A nanobody against a DUF2007 domain-containing protein

The target, a DUF2007 domain-containing protein from a Candidatus Anoxychlamydiales bacterium: MSEIVCIKIFIDKLKAEICKDYLSKEGIVSYLNSDDCGGLEPQMAIHGVKLMVNEEDSKRALALISDLETN

The starting nanobody: QVQLQESGGGLVQAGGSLRLSCAASGRTSSLFAVGWFRQAPGKEREFVATVFLEVDMTVYADFVKGRFTLSRDNAKNMVYLQMNSLKPEDTAVYYCGAKDEGIYSTREGYYDYWGQGTQVTVSS

Folding the sequences together gives this model.
């Protein structure tokens, strides 16, 4: 079964949307939340805009985000 | 690749304080998170506190309720857990855990490096 995991936290919602759009363009479904990562990490509920992906996509999504920030 | 060593455990009376230390060595520049977990006999290892290094954000378990403070000394690759107002239910082996994959999680399954643990015993 696939879980949803948080791979990035943003203060700036615009930057979060840019990342989400980039992942979508690369074929990765992602989600933006400001809560406890959809109820999965209650200790995280007060921290930033969270970019989340299915766990099976997490390694690829992390690599893509790293490339975006470098380029 | 990364080695972790805990210290600072011991026997303390309820209401007392201890400071745990976690020394990291090896390829520490790649670490994404360093945190503390604990395990009482016959129980599952449970989250206590962690810091996500990219954003310098510390997260605590609800049971901490301000009693524990996580801090760090980046120059020495040290992470500390100051434990105040200790209770008998805090008795456990405390483990330092770390991860280099960039997933924001407090669940133990996402931590890849572990120390051998330090015993904390709180007497009533």
């Amino acid at each position: 079964m696939s879980e949803i995991v948080c791979i990035k936290i943003f203060i700036d919602k615009l930057k979060a949307e840019i990342c989400k759009d980039y992942l979508s363009k690369e074929g990765i479904v992602s989600y933006l939340n400001s809560d406890d990562c959809g109820g999965l990490e209650p200790q995280m509920a007060i921290h930033g805009v969270k970019l989340m992906v299915n766990e099976e996509d997490s390694k690829r999504a992390l690599a893509l985000i790293s490339d975006l920030e470098t380029n | 690749q990364v080695q972790l060593q805990e210290s600072g455990g011991g026997l303390v009376q309820a209401g007392g304080s201890l400071r745990l230390s976690c020394a990291a060595s090896g390829r520490t520049s790649s670490l994404f998170a360093v945190g503390w977990f604990r395990q009482a006999p016959g129980k599952e290892r449970e989250f206590v506190a962690t810091v996500f290094l990219e954003v310098d954000m510390t997260v605590y378990a609800d049971f901490v309720k301000g009693r524990f403070t996580l801090s760090r000394d980046n120059a020495k690759n040290m992470v500390y857990l100051q434990m105040n107002s200790l209770k008998p239910e805090d008795t456990a082996v405390y483990y330092c855990g770390a991860k280099d994959e960039g997933i924001y999680s407090t669940r133990e399954g996402y931590y890849d490096y572990w120390g051998q643990g330090t015993q904390v015993t709180v007497s009533s």

Residues are numbered sequentially along each chain, not by an antibody scheme. All structures and binding outcomes here are computed predictions, and none has been tested in an assay.

The site centres on a target strand running from Val5 to Ile9. Around it lie the acidic Glu3 and Glu55 and a loop bearing Glu41, Gln43 and Met44. The nanobody's CDR3 lies against the strand, where its Tyr104 forms a backbone hydrogen bond with target Cys6 and packs against Cys6 through Ile9 and Met44. CDR2 meets target Lys8, Ile9, Gln43 and Met44. Each design is built from and compared with the reference, the best design so far, which is initially the starting nanobody. All edits are in the nanobody.

The design p.Leu31Ile/p.Lys99Asn/p.Tyr110Phe is predicted to improve binding and becomes the reference. Positions 31 in CDR1 and 99 in CDR3 have no stable target contact before or after. At 110 in CDR3, removing the hydroxyl gives up hydrogen bonds to target Glu3 and Glu55, while the ring still rests on Val5 and Glu55. Nanobody Thr106 also takes over the Met44 contact from Tyr104. The lost hydrogen bonds seem dispensable, but the contacts do not explain the gain.

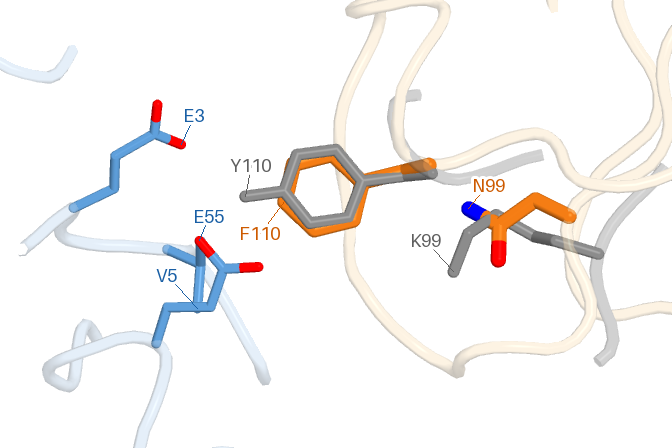
The edits p.Tyr110Phe and p.Lys99Asn, with old side chains in gray, new ones in orange, and target Glu3, Val5 and Glu55 in blue. Throughout, dashed lines are the polar contacts of just the one model drawn; the text follows the consensus of the predictions, so the two can differ.

With p.Phe52Ala/p.Val59Arg/p.Ile103Ala, the prediction is greatly impaired binding, and the model cannot place the nanobody reliably. In the reference, CDR2's Phe52 covers target Met44, its Val59 touches Gln43 and Met44, and CDR3's Ile103 lies on Val5. Two alanines and a charged arginine plausibly strip away too much nonpolar packing, though their separate effects are unknown.

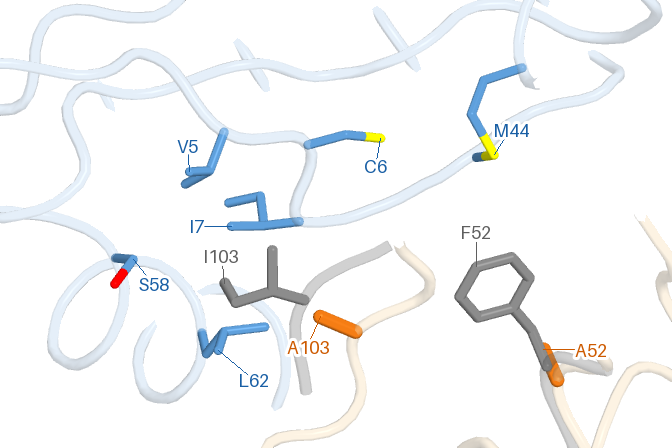
The edits p.Ile103Ala and p.Phe52Ala, overlaid on the reference pose near target Val5, Ile7 and Met44.

The combination p.Gly102Tyr/p.Tyr104Phe/p.Thr106Ile is predicted to impair binding severely, leaving the pose uncertain. Nanobody Gly102 only grazes target Ile7 and Leu62, and a ring there may not fit. Phenylalanine removes the hydroxyl at 104, and isoleucine cannot supply the side-chain hydrogen bond that Thr106 makes to target Glu41. Any of these could contribute.

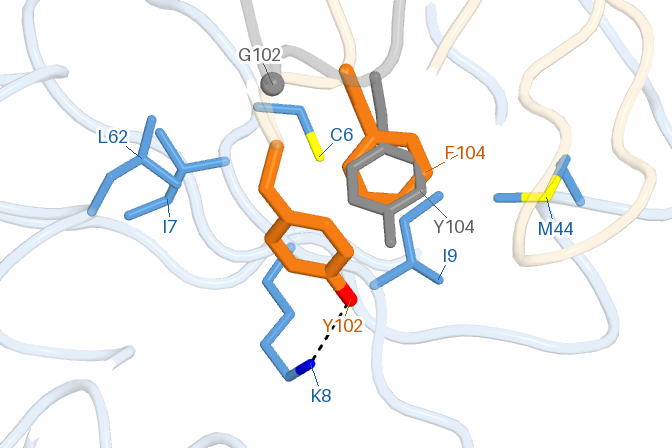
The edits p.Tyr104Phe and p.Gly102Tyr beside the target's Cys6 to Ile9 strand, Met44 and Leu62.

On its own, p.Tyr104Leu is predicted to impair binding greatly. No dependable pose replaces the one in which tyrosine spans target Cys6 through Ile9. Leucine is hydrophobic but smaller, and in this reference it may offer too little surface to hold the loop on the strand.

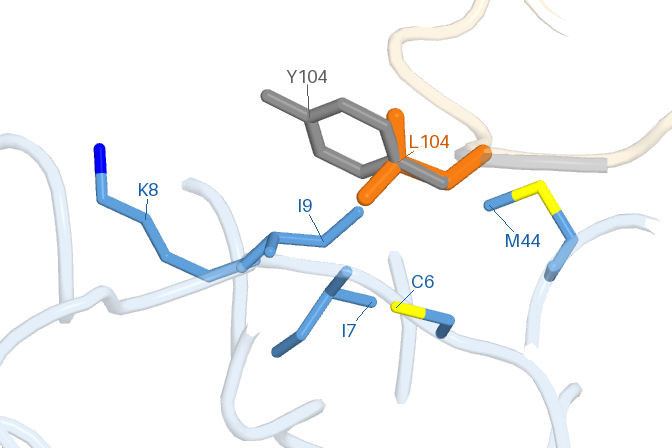
The edit p.Tyr104Leu, overlaid on the reference pose beside target Cys6 to Ile9 and Met44.

For p.Gly102Tyr/p.Tyr104Met/p.Ser105Asn, predicted binding is severely impaired and the placement is unresolved. The design adds bulk at 102, exchanges the rigid ring at 104 for a flexible chain, and enlarges Ser105, a hydrogen-bond partner of target Glu41. The blame cannot be divided among these neighbours.

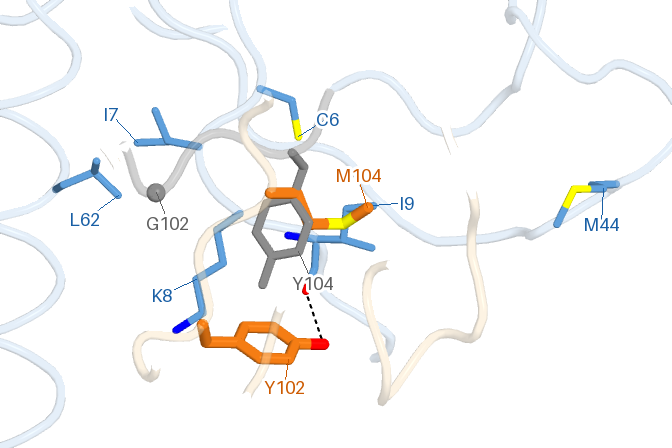
The edits p.Tyr104Met and p.Gly102Tyr near target Cys6 to Ile9, Met44 and Leu62.

The design p.Val59Asn/p.Tyr104Ile/p.Thr106Ala is predicted to impair binding heavily, with no reliable complex. Asparagine puts a polar group where valine meets target Met44, and alanine removes the hydroxyl that bonds to Glu41. Isoleucine branches close to the backbone and may sit differently on the strand, so both parts of the site could suffer.

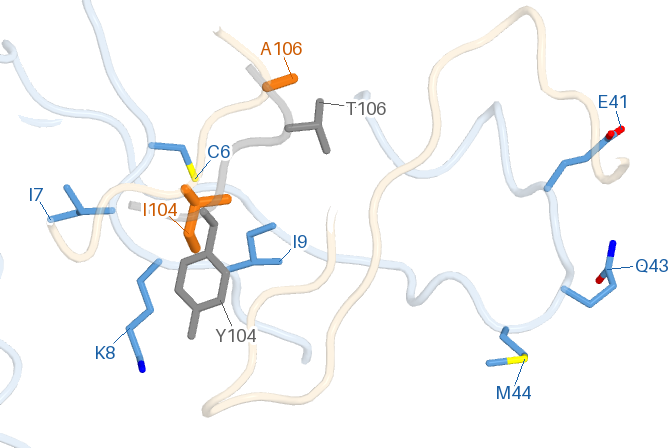
The edits p.Tyr104Ile and p.Thr106Ala with target Cys6 to Ile9, Glu41, Gln43 and Met44.

Combining p.Glu54Met/p.Tyr104Arg/p.Ser105Gly is predicted to impair binding greatly, and the pose is again undefined. Methionine cannot make the salt bridge from CDR2's Glu54 to target Lys8, and glycine has no hydroxyl for Glu41. Arginine at 104 brings a charge to a largely nonpolar stretch that also holds a lysine, probably a poor match.

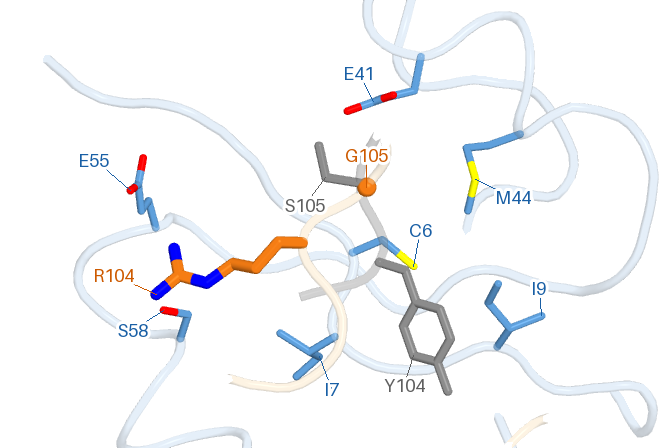
The edits p.Tyr104Arg and p.Ser105Gly, overlaid on the reference pose near target Cys6, Ile7, Ile9 and Glu41.

The single edit p.Tyr104Asn is predicted to impair binding severely, without a trustworthy pose. Asparagine retains the backbone atoms that bond to target Cys6, but its short, polar side chain is presumably poor cover for Ile7 and Ile9.

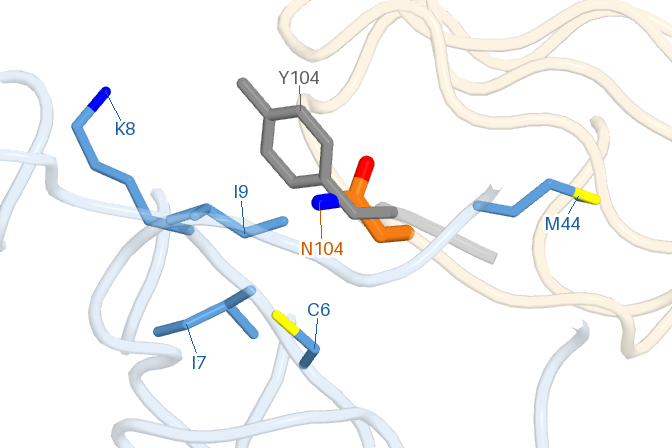
The edit p.Tyr104Asn beside target Cys6 to Ile9 and Met44.

The edit p.Gly109Arg is predicted to improve binding, and this design becomes the reference. Glycine at this CDR3 position has no lasting target contact, whereas arginine forms salt bridges with both Glu3 and Glu55. Since nothing else is edited, the gain belongs to this position, most likely because a long, positive side chain complements the acidic pair.

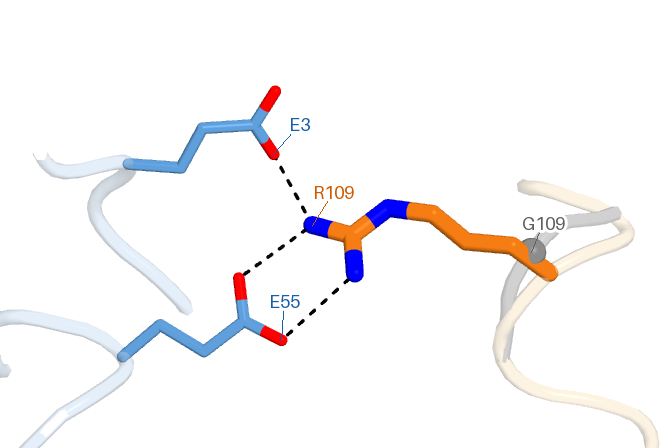
The edit p.Gly109Arg with target Glu3 and Glu55.

Against this reference, p.Glu54Tyr/p.Val59Tyr/p.Tyr104Phe is predicted to impair binding. Phe104 preserves the backbone bond and the strand packing, and Tyr59 touches target Gln43 and Met44 as valine does. Tyr54, however, loses the salt bridge to Lys8 and finds no other partner. That loss is the likeliest cause, even though the edit also removes a negative charge close to target Glu69.

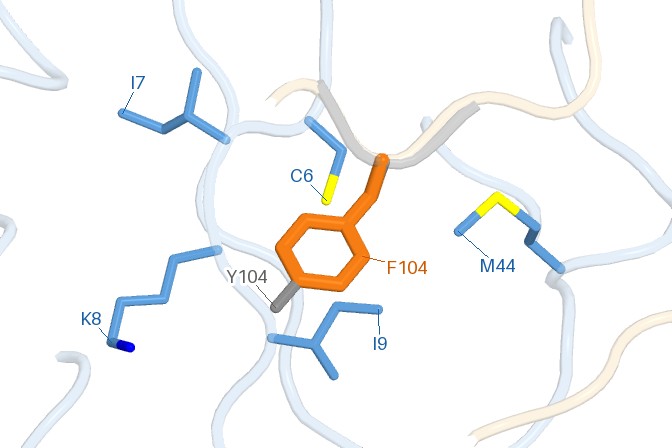
The edit p.Tyr104Phe against target Cys6 to Ile9 and Met44.

A large impairment of binding is predicted for p.Tyr104Ser. The model finds no convincing pose, even with nanobody Arg109 present. Serine offers a hydroxyl but almost none of tyrosine's surface, which suggests that packing on the target strand is what matters here.

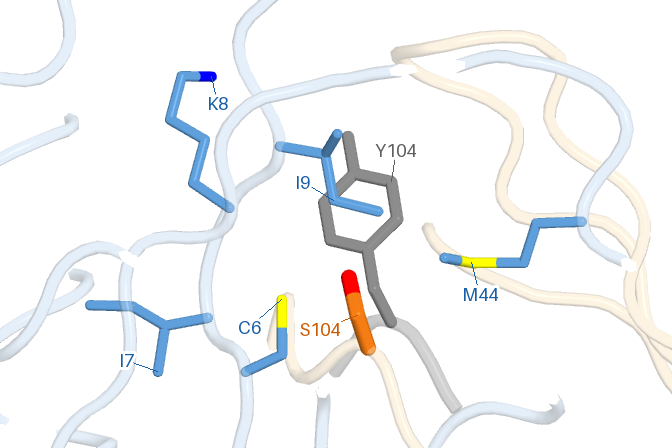
The edit p.Tyr104Ser near target Cys6 to Ile9 and Met44.

The design p.Glu54Ile/p.Tyr104Leu/p.Asp112Asn is predicted to impair binding. This time Leu104 keeps the backbone bond to target Cys6 and packs from Cys6 through Ile9. Nanobody Ile103 gains contact with Ser58, Val59 leaves Met44, and CDR3 position 112 stays clear of the target. Ile54 gives up the Lys8 salt bridge without replacement, again a plausible source of the decline.

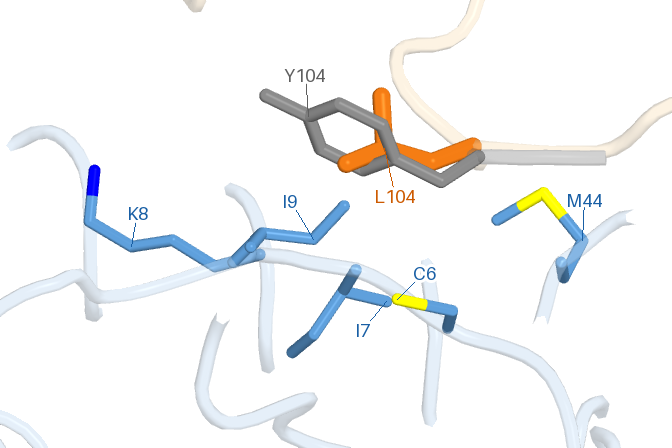
The edit p.Tyr104Leu against target Cys6 to Ile9 and Met44.

Introduced alone, p.Tyr104Met is predicted to impair binding greatly, and the nanobody's position becomes uncertain. Hydrophobicity appears insufficient for packing on the target strand. Methionine's flexible, unbranched chain may lack the shape to stand in for the ring.

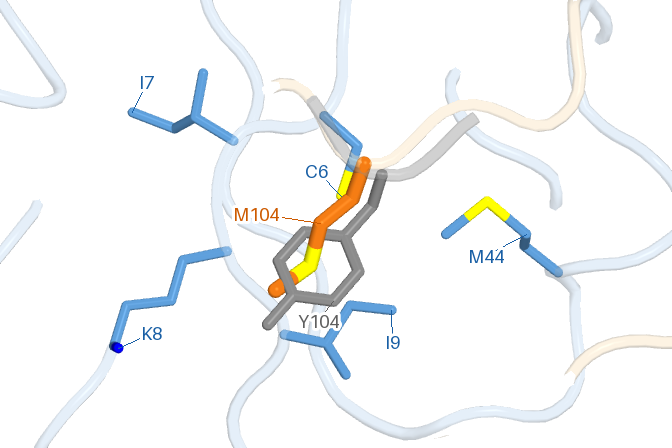
The edit p.Tyr104Met near target Cys6 to Ile9 and Met44.

The edit p.Asp100Thr is predicted to leave binding essentially unchanged, and the reference stays. Neither side chain at this CDR3 position makes a stable target contact, consistent with a charge that can be removed at little cost.

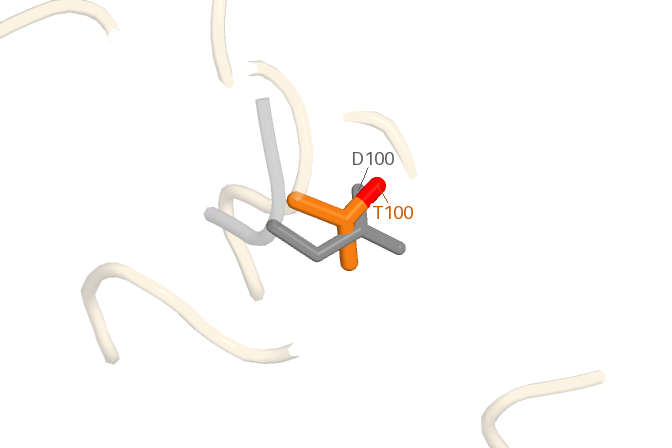
The edit p.Asp100Thr, with no target residue near enough to be drawn.

Together, p.Val59Met/p.Tyr104Asn/p.Arg107Tyr are predicted to impair binding severely, with no settled pose. Asn104 has already proved disruptive alone in the earlier reference. Here CDR3 also loses Arg107, which forms a salt bridge with target Glu3 and lies against Glu41, while a longer chain replaces valine beside Gln43 and Met44. What those two edits add is unknown.

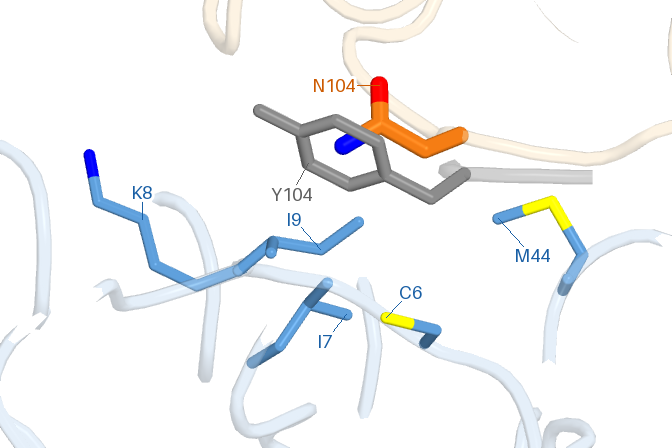
The edit p.Tyr104Asn, overlaid on the reference pose beside target Cys6 to Ile9 and Met44.

The design p.Gly102Ser/p.Arg109Ala/p.Phe110Tyr is predicted to impair binding greatly. Ser102 settles against target Leu62, and Tyr110 regains hydrogen bonds to Glu3 and Glu55 but lacks phenylalanine's packing on Val5 and Glu55. Ala109 loses both salt bridges. Neutral hydrogen bonds seem a poor substitute for arginine's charge, although the edit at 102 may also cost something.

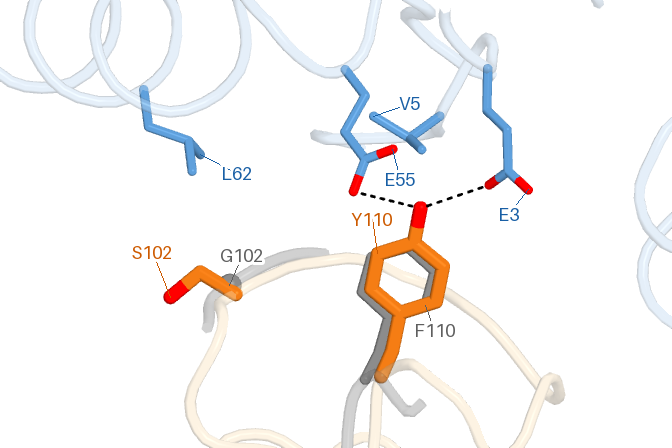
The edits p.Phe110Tyr and p.Gly102Ser with target Glu3, Val5, Glu55 and Leu62.

The combination p.Asp100Thr/p.Tyr104Leu/p.Asp112Asn is predicted to improve binding and becomes the reference. Leu104 holds the backbone bond and the strand packing, while Thr100 and Asn112 stay off the target. Nanobody Phe52 and Val55 gain contact with target Ile9, and Ile103 with Ser58, whereas Val59 leaves Met44 and Phe110 leaves Val5. The smaller leucine may let CDR2 close in on Ile9, and shedding two negative charges may suit the acidic site, but no edit can take sole credit. This design differs from the impaired p.Glu54Ile/p.Tyr104Leu/p.Asp112Asn only at 54 and 100. Since p.Asp100Thr alone has little effect, the comparison points to the value of Glu54.

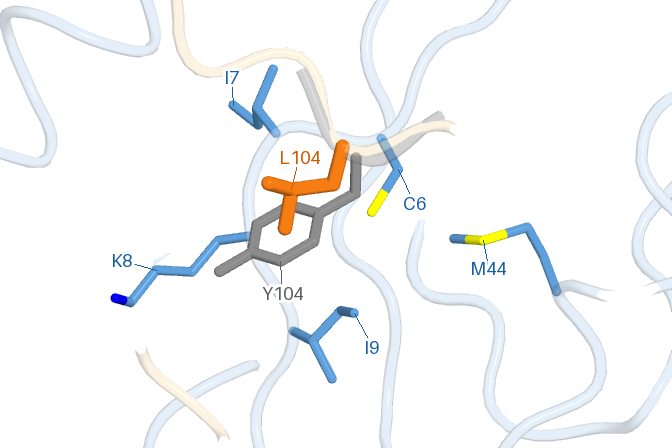
The edit p.Tyr104Leu beside target Cys6 to Ile9 and Met44.

This is the best design overall, with a confidently modelled interface and predicted binding greatly improved over the start. It carries p.Leu31Ile/p.Lys99Asn/p.Asp100Thr/p.Tyr104Leu/p.Gly109Arg/p.Tyr110Phe/p.Asp112Asn.

Its sequence is: QVQLQESGGGLVQAGGSLRLSCAASGRTSSIFAVGWFRQAPGKEREFVATVFLEVDMTVYADFVKGRFTLSRDNAKNMVYLQMNSLKPEDTAVYYCGANTEGILSTRERFYNYWGQGTQVTVSS

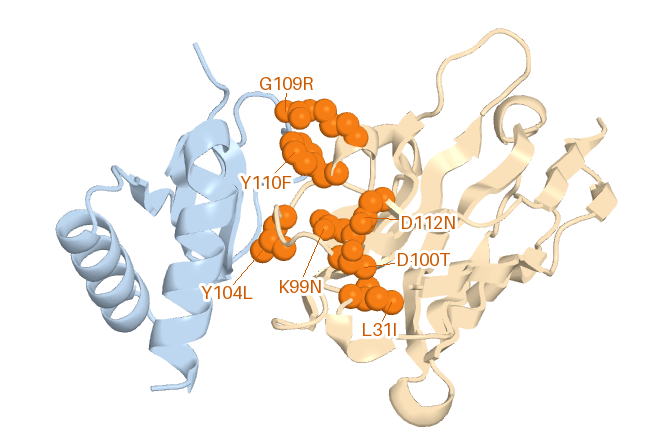
The whole final complex, with the target in pale blue, the nanobody in pale orange, and side chains that differ from the start as orange spheres.

For this target, the predictions favor a binder that bonds backbone to backbone with Cys6 and covers the strand with a substantial, well-shaped hydrophobic residue at 104. Tyrosine serves in both earlier references, while leucine and phenylalanine hold a pose only in designs that include Arg109 and further edits. Serine, asparagine and methionine are disfavored there even as single edits. Nonpolar nanobody residues surround this anchor: Ile103 on target Val5, Phe52 and Val55 on Ile9, Phe52 on Met44, and Met57 on Ile46 and His47.

Around that core, the predictions favor complementary charges and small polar groups: nanobody Arg109 for target Glu3 and Glu55, Arg107 for Glu3, Glu54 for Lys8, and the hydroxyls of Ser105 and Thr106 for Glu41. Phenylalanine suffices at 110. They argue against giving up the salt bridges and, on the weaker evidence of combined edits, against enlarging Gly102 or trimming Phe52 and Ile103.